# Editing a nanobody against acylphosphatase

A lysine sits on a loop of acylphosphatase from Percomorphaceae, between a helix and a strand, and offers its long, positively charged side chain to a designed nanobody.

Target sequence: MSADDSAGSNLVSVDFEVFGHVQGVCFRMYTEKEGLRLGLVGWVKNTYKGTVVGQVQGPANMVEEMKVWLSKEGSPTSRITRASFTNQRTIDKLELSGFKTRF

Starting nanobody: QVQLQESGGGLVQAGGSLRLSCAASGITGSIVNMAWYRQTPGKQRERIAIIYSSGETLYVDSVKGRFTISRDDAKNTMYLQMNSLIPEDTAVYYCNLLLRSGGTYENFWGRGTQVTVSS

Folding the sequences together gives this model.
Amino acid sequence: MSADDSAGSNLVSVDFEVFGHVQGVCFRMYTEKEGLRLGLVGWVKNTYKGTVVGQVQGPANMVEEMKVWLSKEGSPTSRITRASFTNQRTIDKLELSGFKTRF
Amino acid sequence: QVQLQESGGGLVQAGGSLRLSCAASGITGSIVNMAWYRQTPGKQRERIAIIYSSGETLYVDSVKGRFTISRDDAKNTMYLQMNSLIPEDTAVYYCNLLLRSGGTYENFWGRGTQVTVSS
């Protein structure tokens, strides 16, 4: 079954903040693409302090893969120094739809 | 303080081999992965090989079959065996460590070691 067939599996929600050279490098667009590829929902936005923040939700194993991507890969020209993940929690159902850039 | 020290670089003729080492010290938390990058003047740093805590490895196409990443967990040391070297492999090679501490993932870098492949 696909990663999004999570009947009986934990769904999780986590907030993230990504530090480095992560604005002006299409980071948000690639975050949307990767989130959708992994079957996740969420949102992503630039902050005025130069970081990228957001939230991802989905099967726990796919959220763990997304954490590594947000910490290491990002967009082709980004340079990630660190990523912080907070407010991780189990959820009964997805609270968001799609994966969207916010402003 | 996490520190990464590369060694094993140098001058080698085309077709030759080198083995790079990266010794890690001061690790606090869990290793997520370790990787080798390289950079030529005027270009962006390129990740060429990565090894995950699971032992899984991935390589870029330009080094597949020629380079092998490995690690010795007892020594907190990662290696890059480089065979069949070509002049295009000339670069500064950097060790990289992704470390998890609680909810934070952080990248650490070595200072780099020069590899020069002469024709």

That lysine is K72, with both chains numbered sequentially rather than by an antibody scheme. At the start it hydrogen bonds to the binder's N33 and N96, while the binder's third variable loop, CDR3, pairs backbone to backbone with target T81, A83 and F85.

Each trial makes one edit to the current lead, the best design so far. All structures and outcomes here are computed predictions, and none comes from a lab measurement.

## What does N107→P do in CDR3?

The proline variant ranks better and becomes the current lead. Binder N107 hydrogen bonds to the backbone of target S71 and I80 and pairs with T81. Proline gives up those bonds and rests against K72.

In the binder's framework, R47 loses its salt bridge to target E73, Y37 gains a hydrogen bond and packing there, and Q44 meets target P76. Proline's rigid ring may favor this new seating.

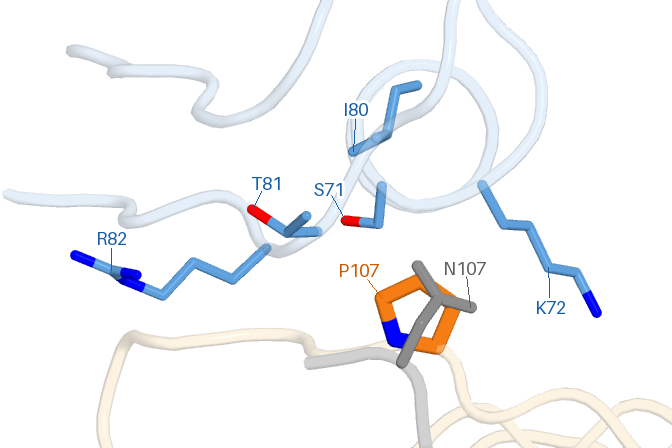
N107→P beside target S71, K72, I80 and T81, with the old side chain gray, the new one orange and target residues blue. The close-ups each come from a single predicted structure, whose polar contacts are dashed; a bond that most other predictions lack is treated as absent in the text.

## Can Y105→R trade a ring for a charge?

This design ranks far worse. In CDR3, Y105 lies against target K67, S71 and F85, hydrogen bonds to E64 and pairs with the backbone of A83. Arginine yields no reliable placement of the binder, perhaps because it removes the ring and brings positive charge near K67.

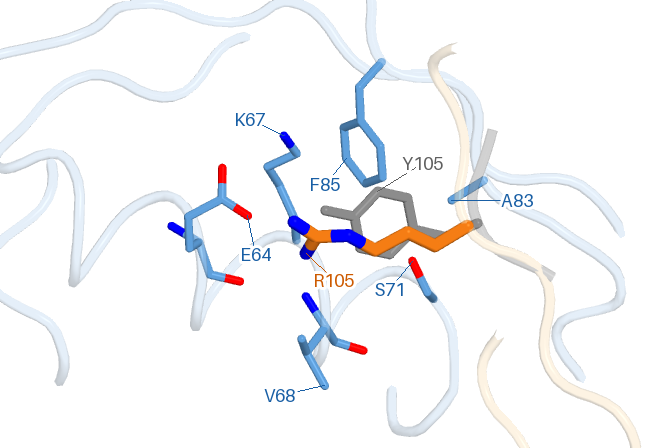
Y105→R laid onto the earlier pose, near target E64, K67, S71 and F85.

## How does G103→R fare?

The ranking is essentially unchanged, so glycine stays. This CDR3 position keeps its backbone hydrogen bond to target F85, and arginine's added contact with T86 brings no evident benefit.

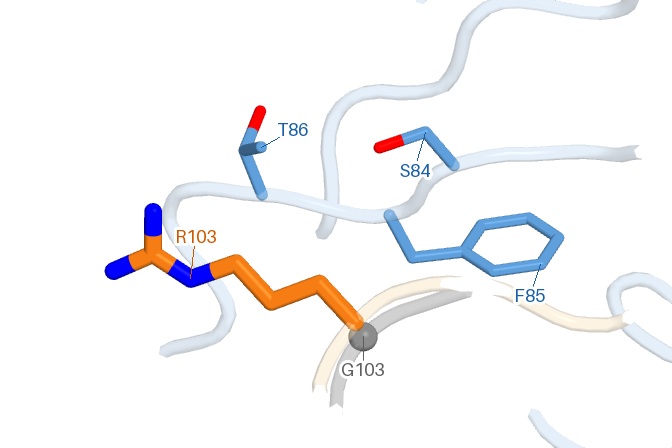
G103→R beside target S84, F85 and T86.

## What happens when Y105→F removes a hydroxyl?

The result is expected to be a weaker binder. Phenylalanine preserves the packing against target K67, S71 and F85 and the backbone bond to A83. It cannot hydrogen bond to E64, which is the likeliest cost.

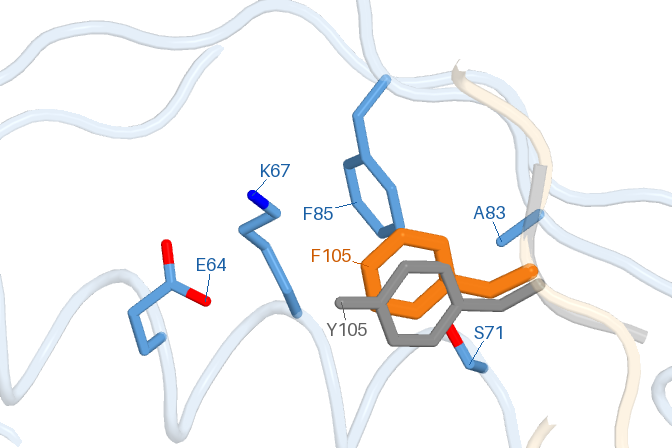
Y105→F among target E64, K67, S71 and F85.

## Is there room for A35→L?

Apparently not, as it ranks far worse. Binder A35, in CDR1, only grazes target K72, and with leucine the complex cannot be predicted with confidence. The larger side chain may crowd the lysine or the binder residues around it.

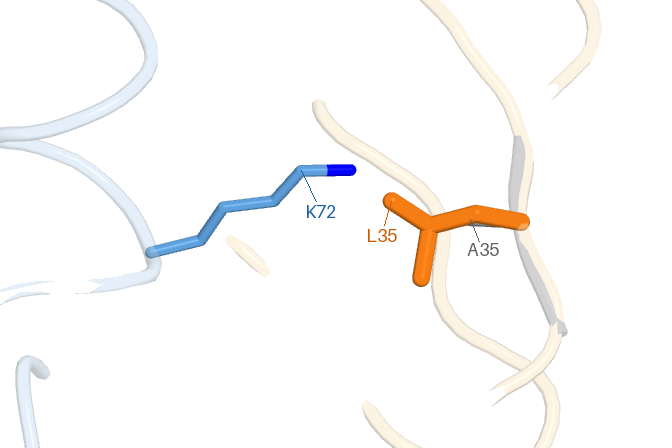
A35→L laid onto the earlier pose, next to target K72.

## What comes of reversing a charge with E56→R?

This variant is expected to be a stronger binder. Glutamate at this CDR2 position has no lasting target contact, whereas arginine forms a salt bridge with E65 on the target helix. Offering a positive charge to an acidic neighbor plausibly explains the gain. The current lead now carries P107 and R56.

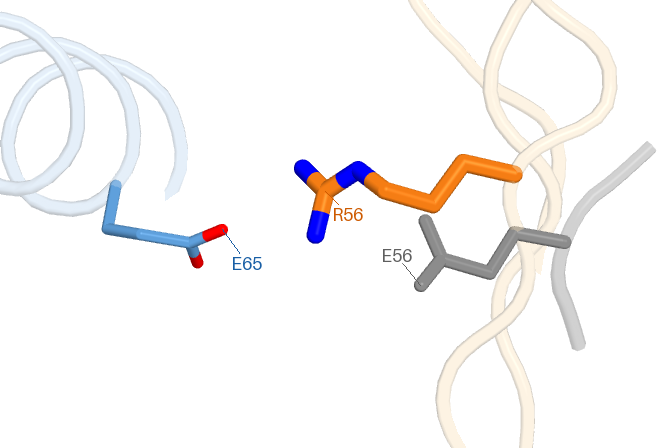
E56→R with target E65.

## Does the shift in branching of L98→I matter?

It does: the design ranks far worse. L98, in CDR3, nestles against target V68 and S71, while isoleucine touches V68 and K72.

Other contacts shift too. Binder R47 replaces R56 as the partner of target E65, binder W109 meets K72, and binder E106 leaves target R82. Branching closer to the backbone seems to disturb the wider fit.

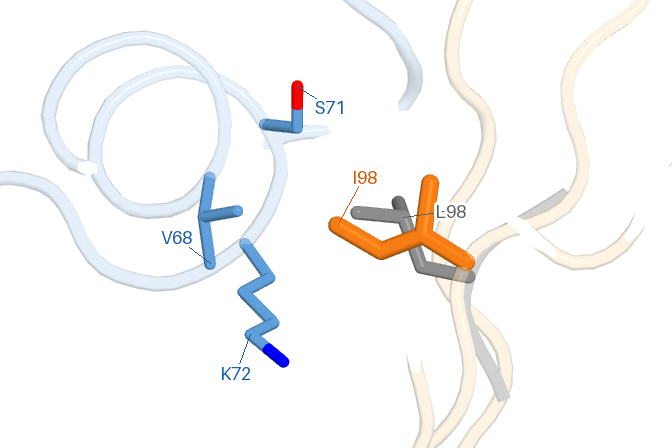
L98→I beside target V68, S71 and K72.

## And the opposite swap, I50→L?

It ranks about level with the current lead and is not kept. Either side chain at this CDR2 position only brushes target K72. The bridge from binder R56 to target E65 disappears without a clear penalty, so that bridge alone may not explain the value of R56.

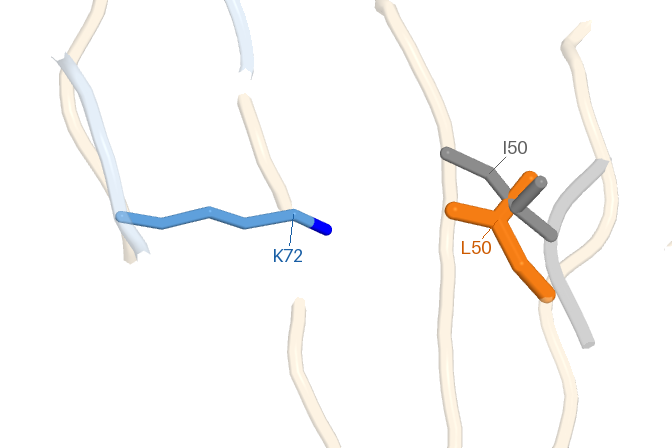
I50→L near target K72.

## What does Y52→F change in CDR2?

A much weaker binder is expected. In the current lead, Y52 hydrogen bonds to target E65, but phenylalanine lacks the hydroxyl and hardly reaches that residue. The polar tip appears to be what makes this tyrosine useful.

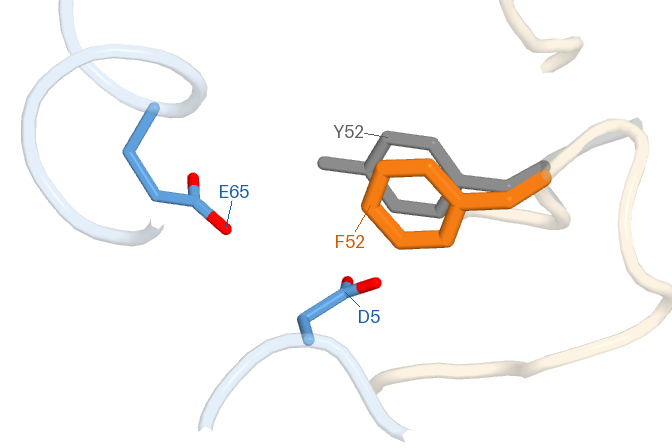
Y52→F with target D5 and E65.

## Does the ring of L98→F suit the target helix?

Phenylalanine ranks far worse. Leucine's fit against target V68 and S71 gives way to an uncertain binding arrangement. Both residues are hydrophobic, so the trouble is probably the ring's size or flat shape.

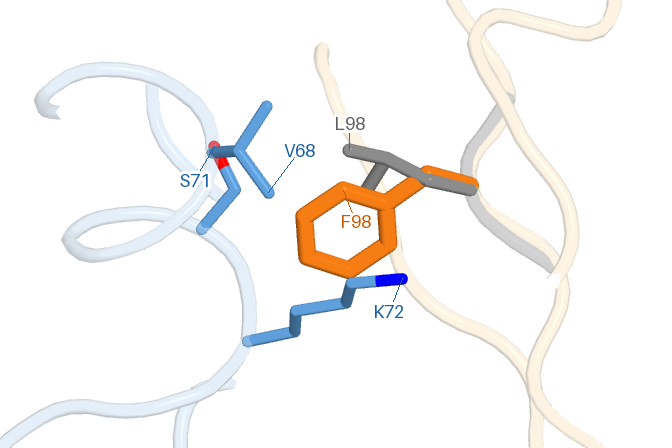
L98→F laid onto the earlier pose, by target V68, S71 and K72.

## How does P107→V compare?

Valine is expected to make a far weaker binder. It still touches target K72 and adds both packing and a backbone bond with T81, yet binder Y52 loses its hydrogen bond to target E65. The local gains may come at the expense of the fit elsewhere.

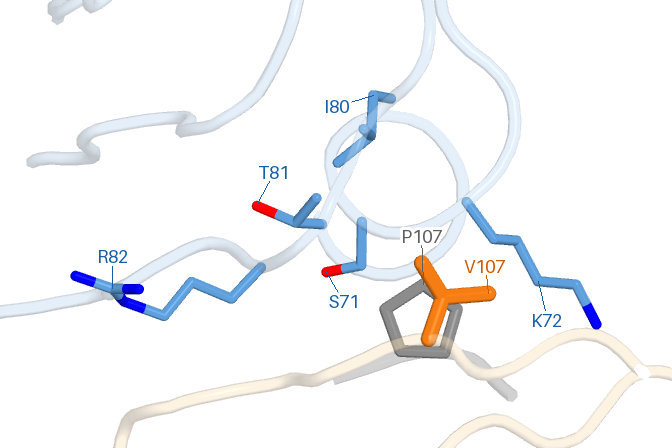
P107→V beside target K72 and T81.

## Can a small polar residue serve in Y105→T?

The edit ranks far worse, and no dependable complex emerges. Threonine has a hydroxyl, but it is probably too short to cover target K67, S71 and F85 as tyrosine does.

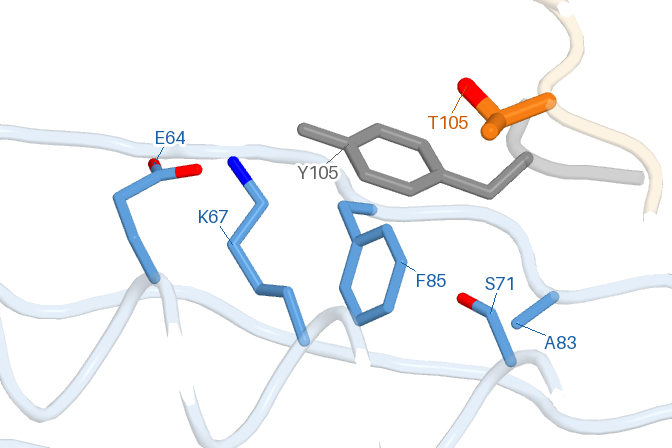
Y105→T laid onto the earlier pose, near target K67, S71 and F85.

## What does G103→S bring?

Serine makes little difference to the ranking, and the current lead stands. The backbone bond to target F85 persists, as it does with arginine, suggesting that this position works mainly through its backbone.

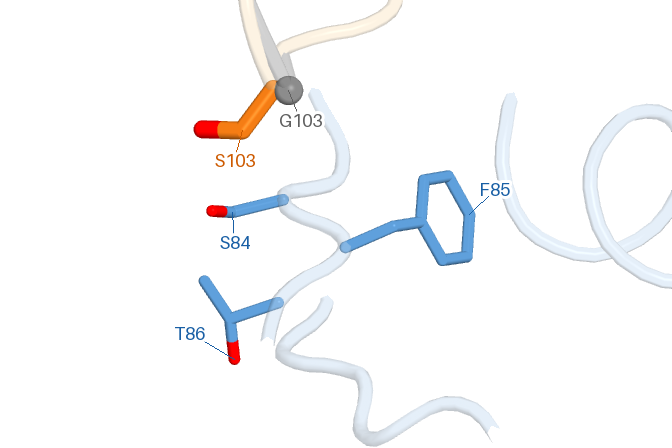
G103→S alongside target S84, F85 and T86.

## What follows from adding a charge with L98→R?

The design ranks far worse. In place of leucine's contacts with target V68 and S71, arginine lies against E73 and hydrogen bonds to the backbone of E73, S75, P76 and S78. The binder docks differently, so these bonds belong to another arrangement and do not simply add to the existing interface.

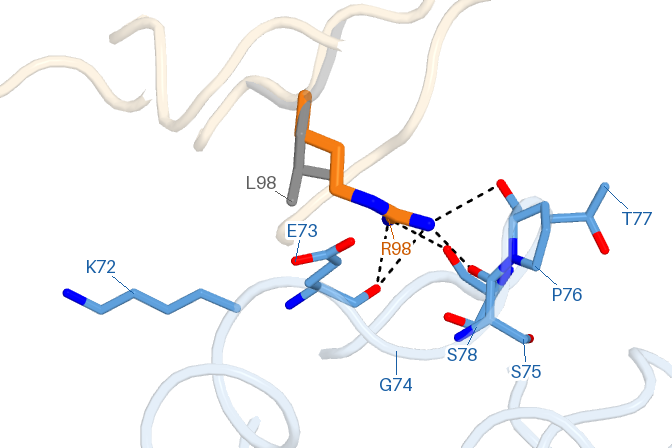
L98→R with the old binder laid onto the new pose, near target E73, S75, P76 and S78.

## What if P107→N restores the original residue?

The reversion is expected to be a much weaker binder. Asparagine trades proline's contact with target K72 for its old bonds to S71, I80 and T81, and binder N33 now leans on K72. However, binder Y52 and R56 both let go of target E65, again suggesting that position 107 influences how CDR2 sits.

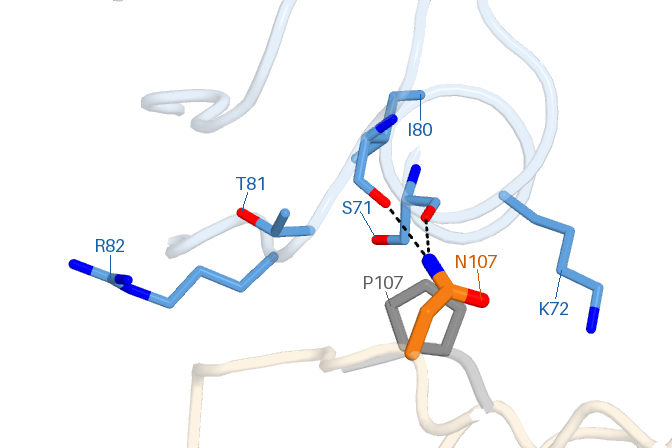
P107→N among target S71, K72, I80 and T81.

## Can Y105→L cover the same patch?

Leucine ranks far worse, although it retains the contacts with target K67, S71 and F85 and the backbone bond to A83. The contacts do not explain the drop. A broad, flat ring may simply fit this surface more closely.

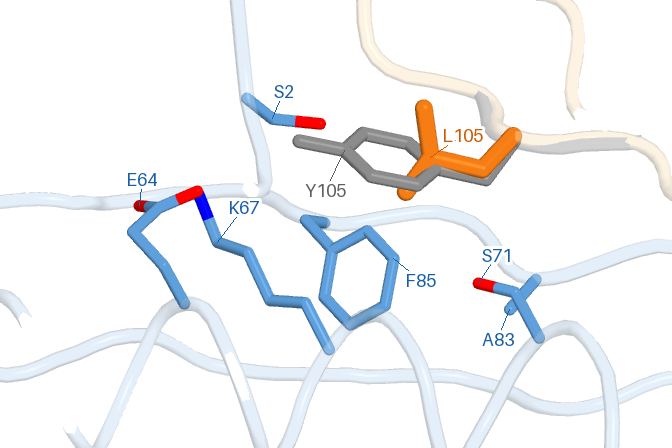
Y105→L with target K67, S71, A83 and F85.

## How does a longer amide fare in P107→Q?

Glutamine ranks worse. It keeps the packing against target K72 and adds hydrogen bonds to S71, I80 and T81. Meanwhile, binder Y37 parts from target E73 and binder Q44 from target P76, framework losses that may outweigh the new bonds.

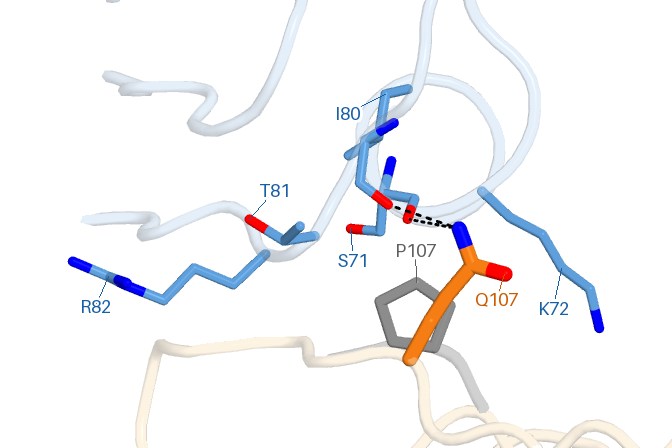
P107→Q beside target S71, K72, I80 and T81.

## What happens when L98→G removes the side chain?

The variant ranks far worse and has no convincing docked structure. Glycine leaves nothing to press against target V68 and S71, and it may also loosen CDR3.

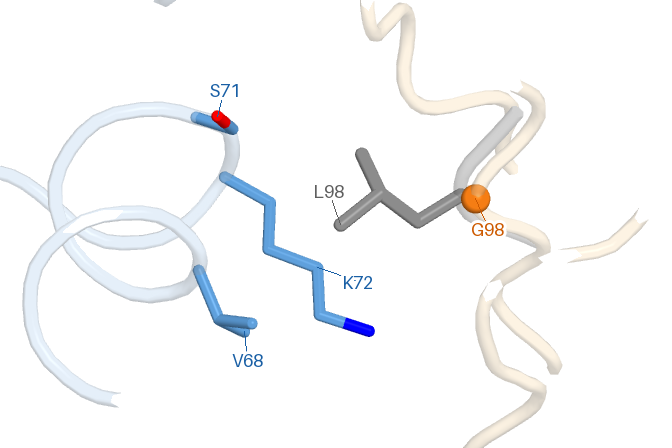
L98→G laid onto the earlier pose, near target V68, S71 and K72.

## Is a methyl group enough in Y105→A?

No, alanine ranks far worse, and the binder's placement becomes uncertain. Its backbone could in principle still pair with target A83, so the likely loss is the ring's coverage of K67, S71 and F85.

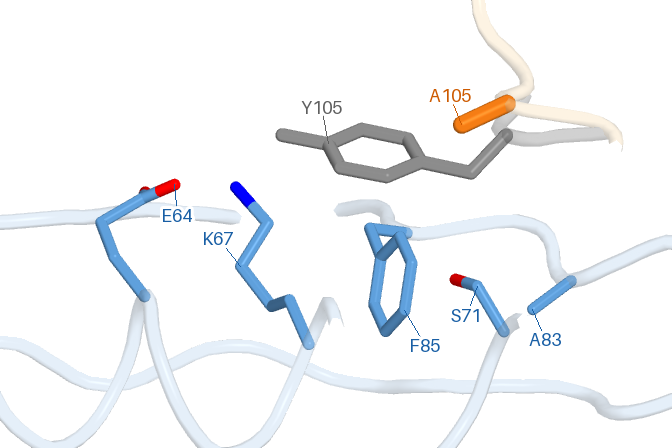
Y105→A laid onto the earlier pose, by target K67, S71, A83 and F85.

## What N107→P/E56→R teaches about this target

The best design overall carries N107→P/E56→R. It ranks far better than the starting nanobody, and its interface is predicted with confidence.

Final sequence: QVQLQESGGGLVQAGGSLRLSCAASGITGSIVNMAWYRQTPGKQRERIAIIYSSGRTLYVDSVKGRFTISRDDAKNTMYLQMNSLIPEDTAVYYCNLLLRSGGTYEPFWGRGTQVTVSS

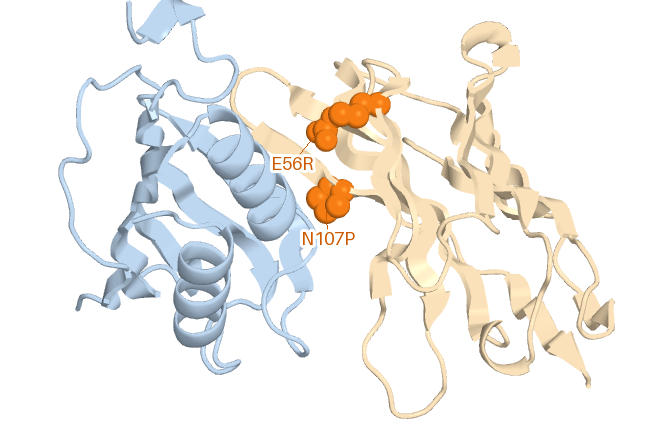
The whole final complex, with the target pale blue, the binder pale orange and the side chains of N107→P/E56→R as orange spheres.

The predictions favor two closely fitted side chains in CDR3. Binder position 98 wants leucine against target V68 and S71, where even isoleucine fares badly. Position 105 wants tyrosine across target K67, S71 and F85, with phenylalanine costing less than any nonaromatic replacement tried.

At position 107 they favor proline against target K72. The alternatives tried all make more local hydrogen bonds, yet each loses contacts elsewhere. Target E65 is best met by a hydroxyl at binder position 52 and a positive charge at 56.

The modelled interface also uses binder N33 and N96 at target K72, Y37 at target E73, Q44 at target P76, and T104 and E106 along the target strand, though no trial edits these residues. Binder positions 50 and 103 tolerate the substitutions tried without improving.

The predictions argue against adding bulk at binder position 35, reshaping L98, removing the ring of Y105 or the hydroxyl of either Y52 or Y105, and gaining local hydrogen bonds at the expense of the wider fit.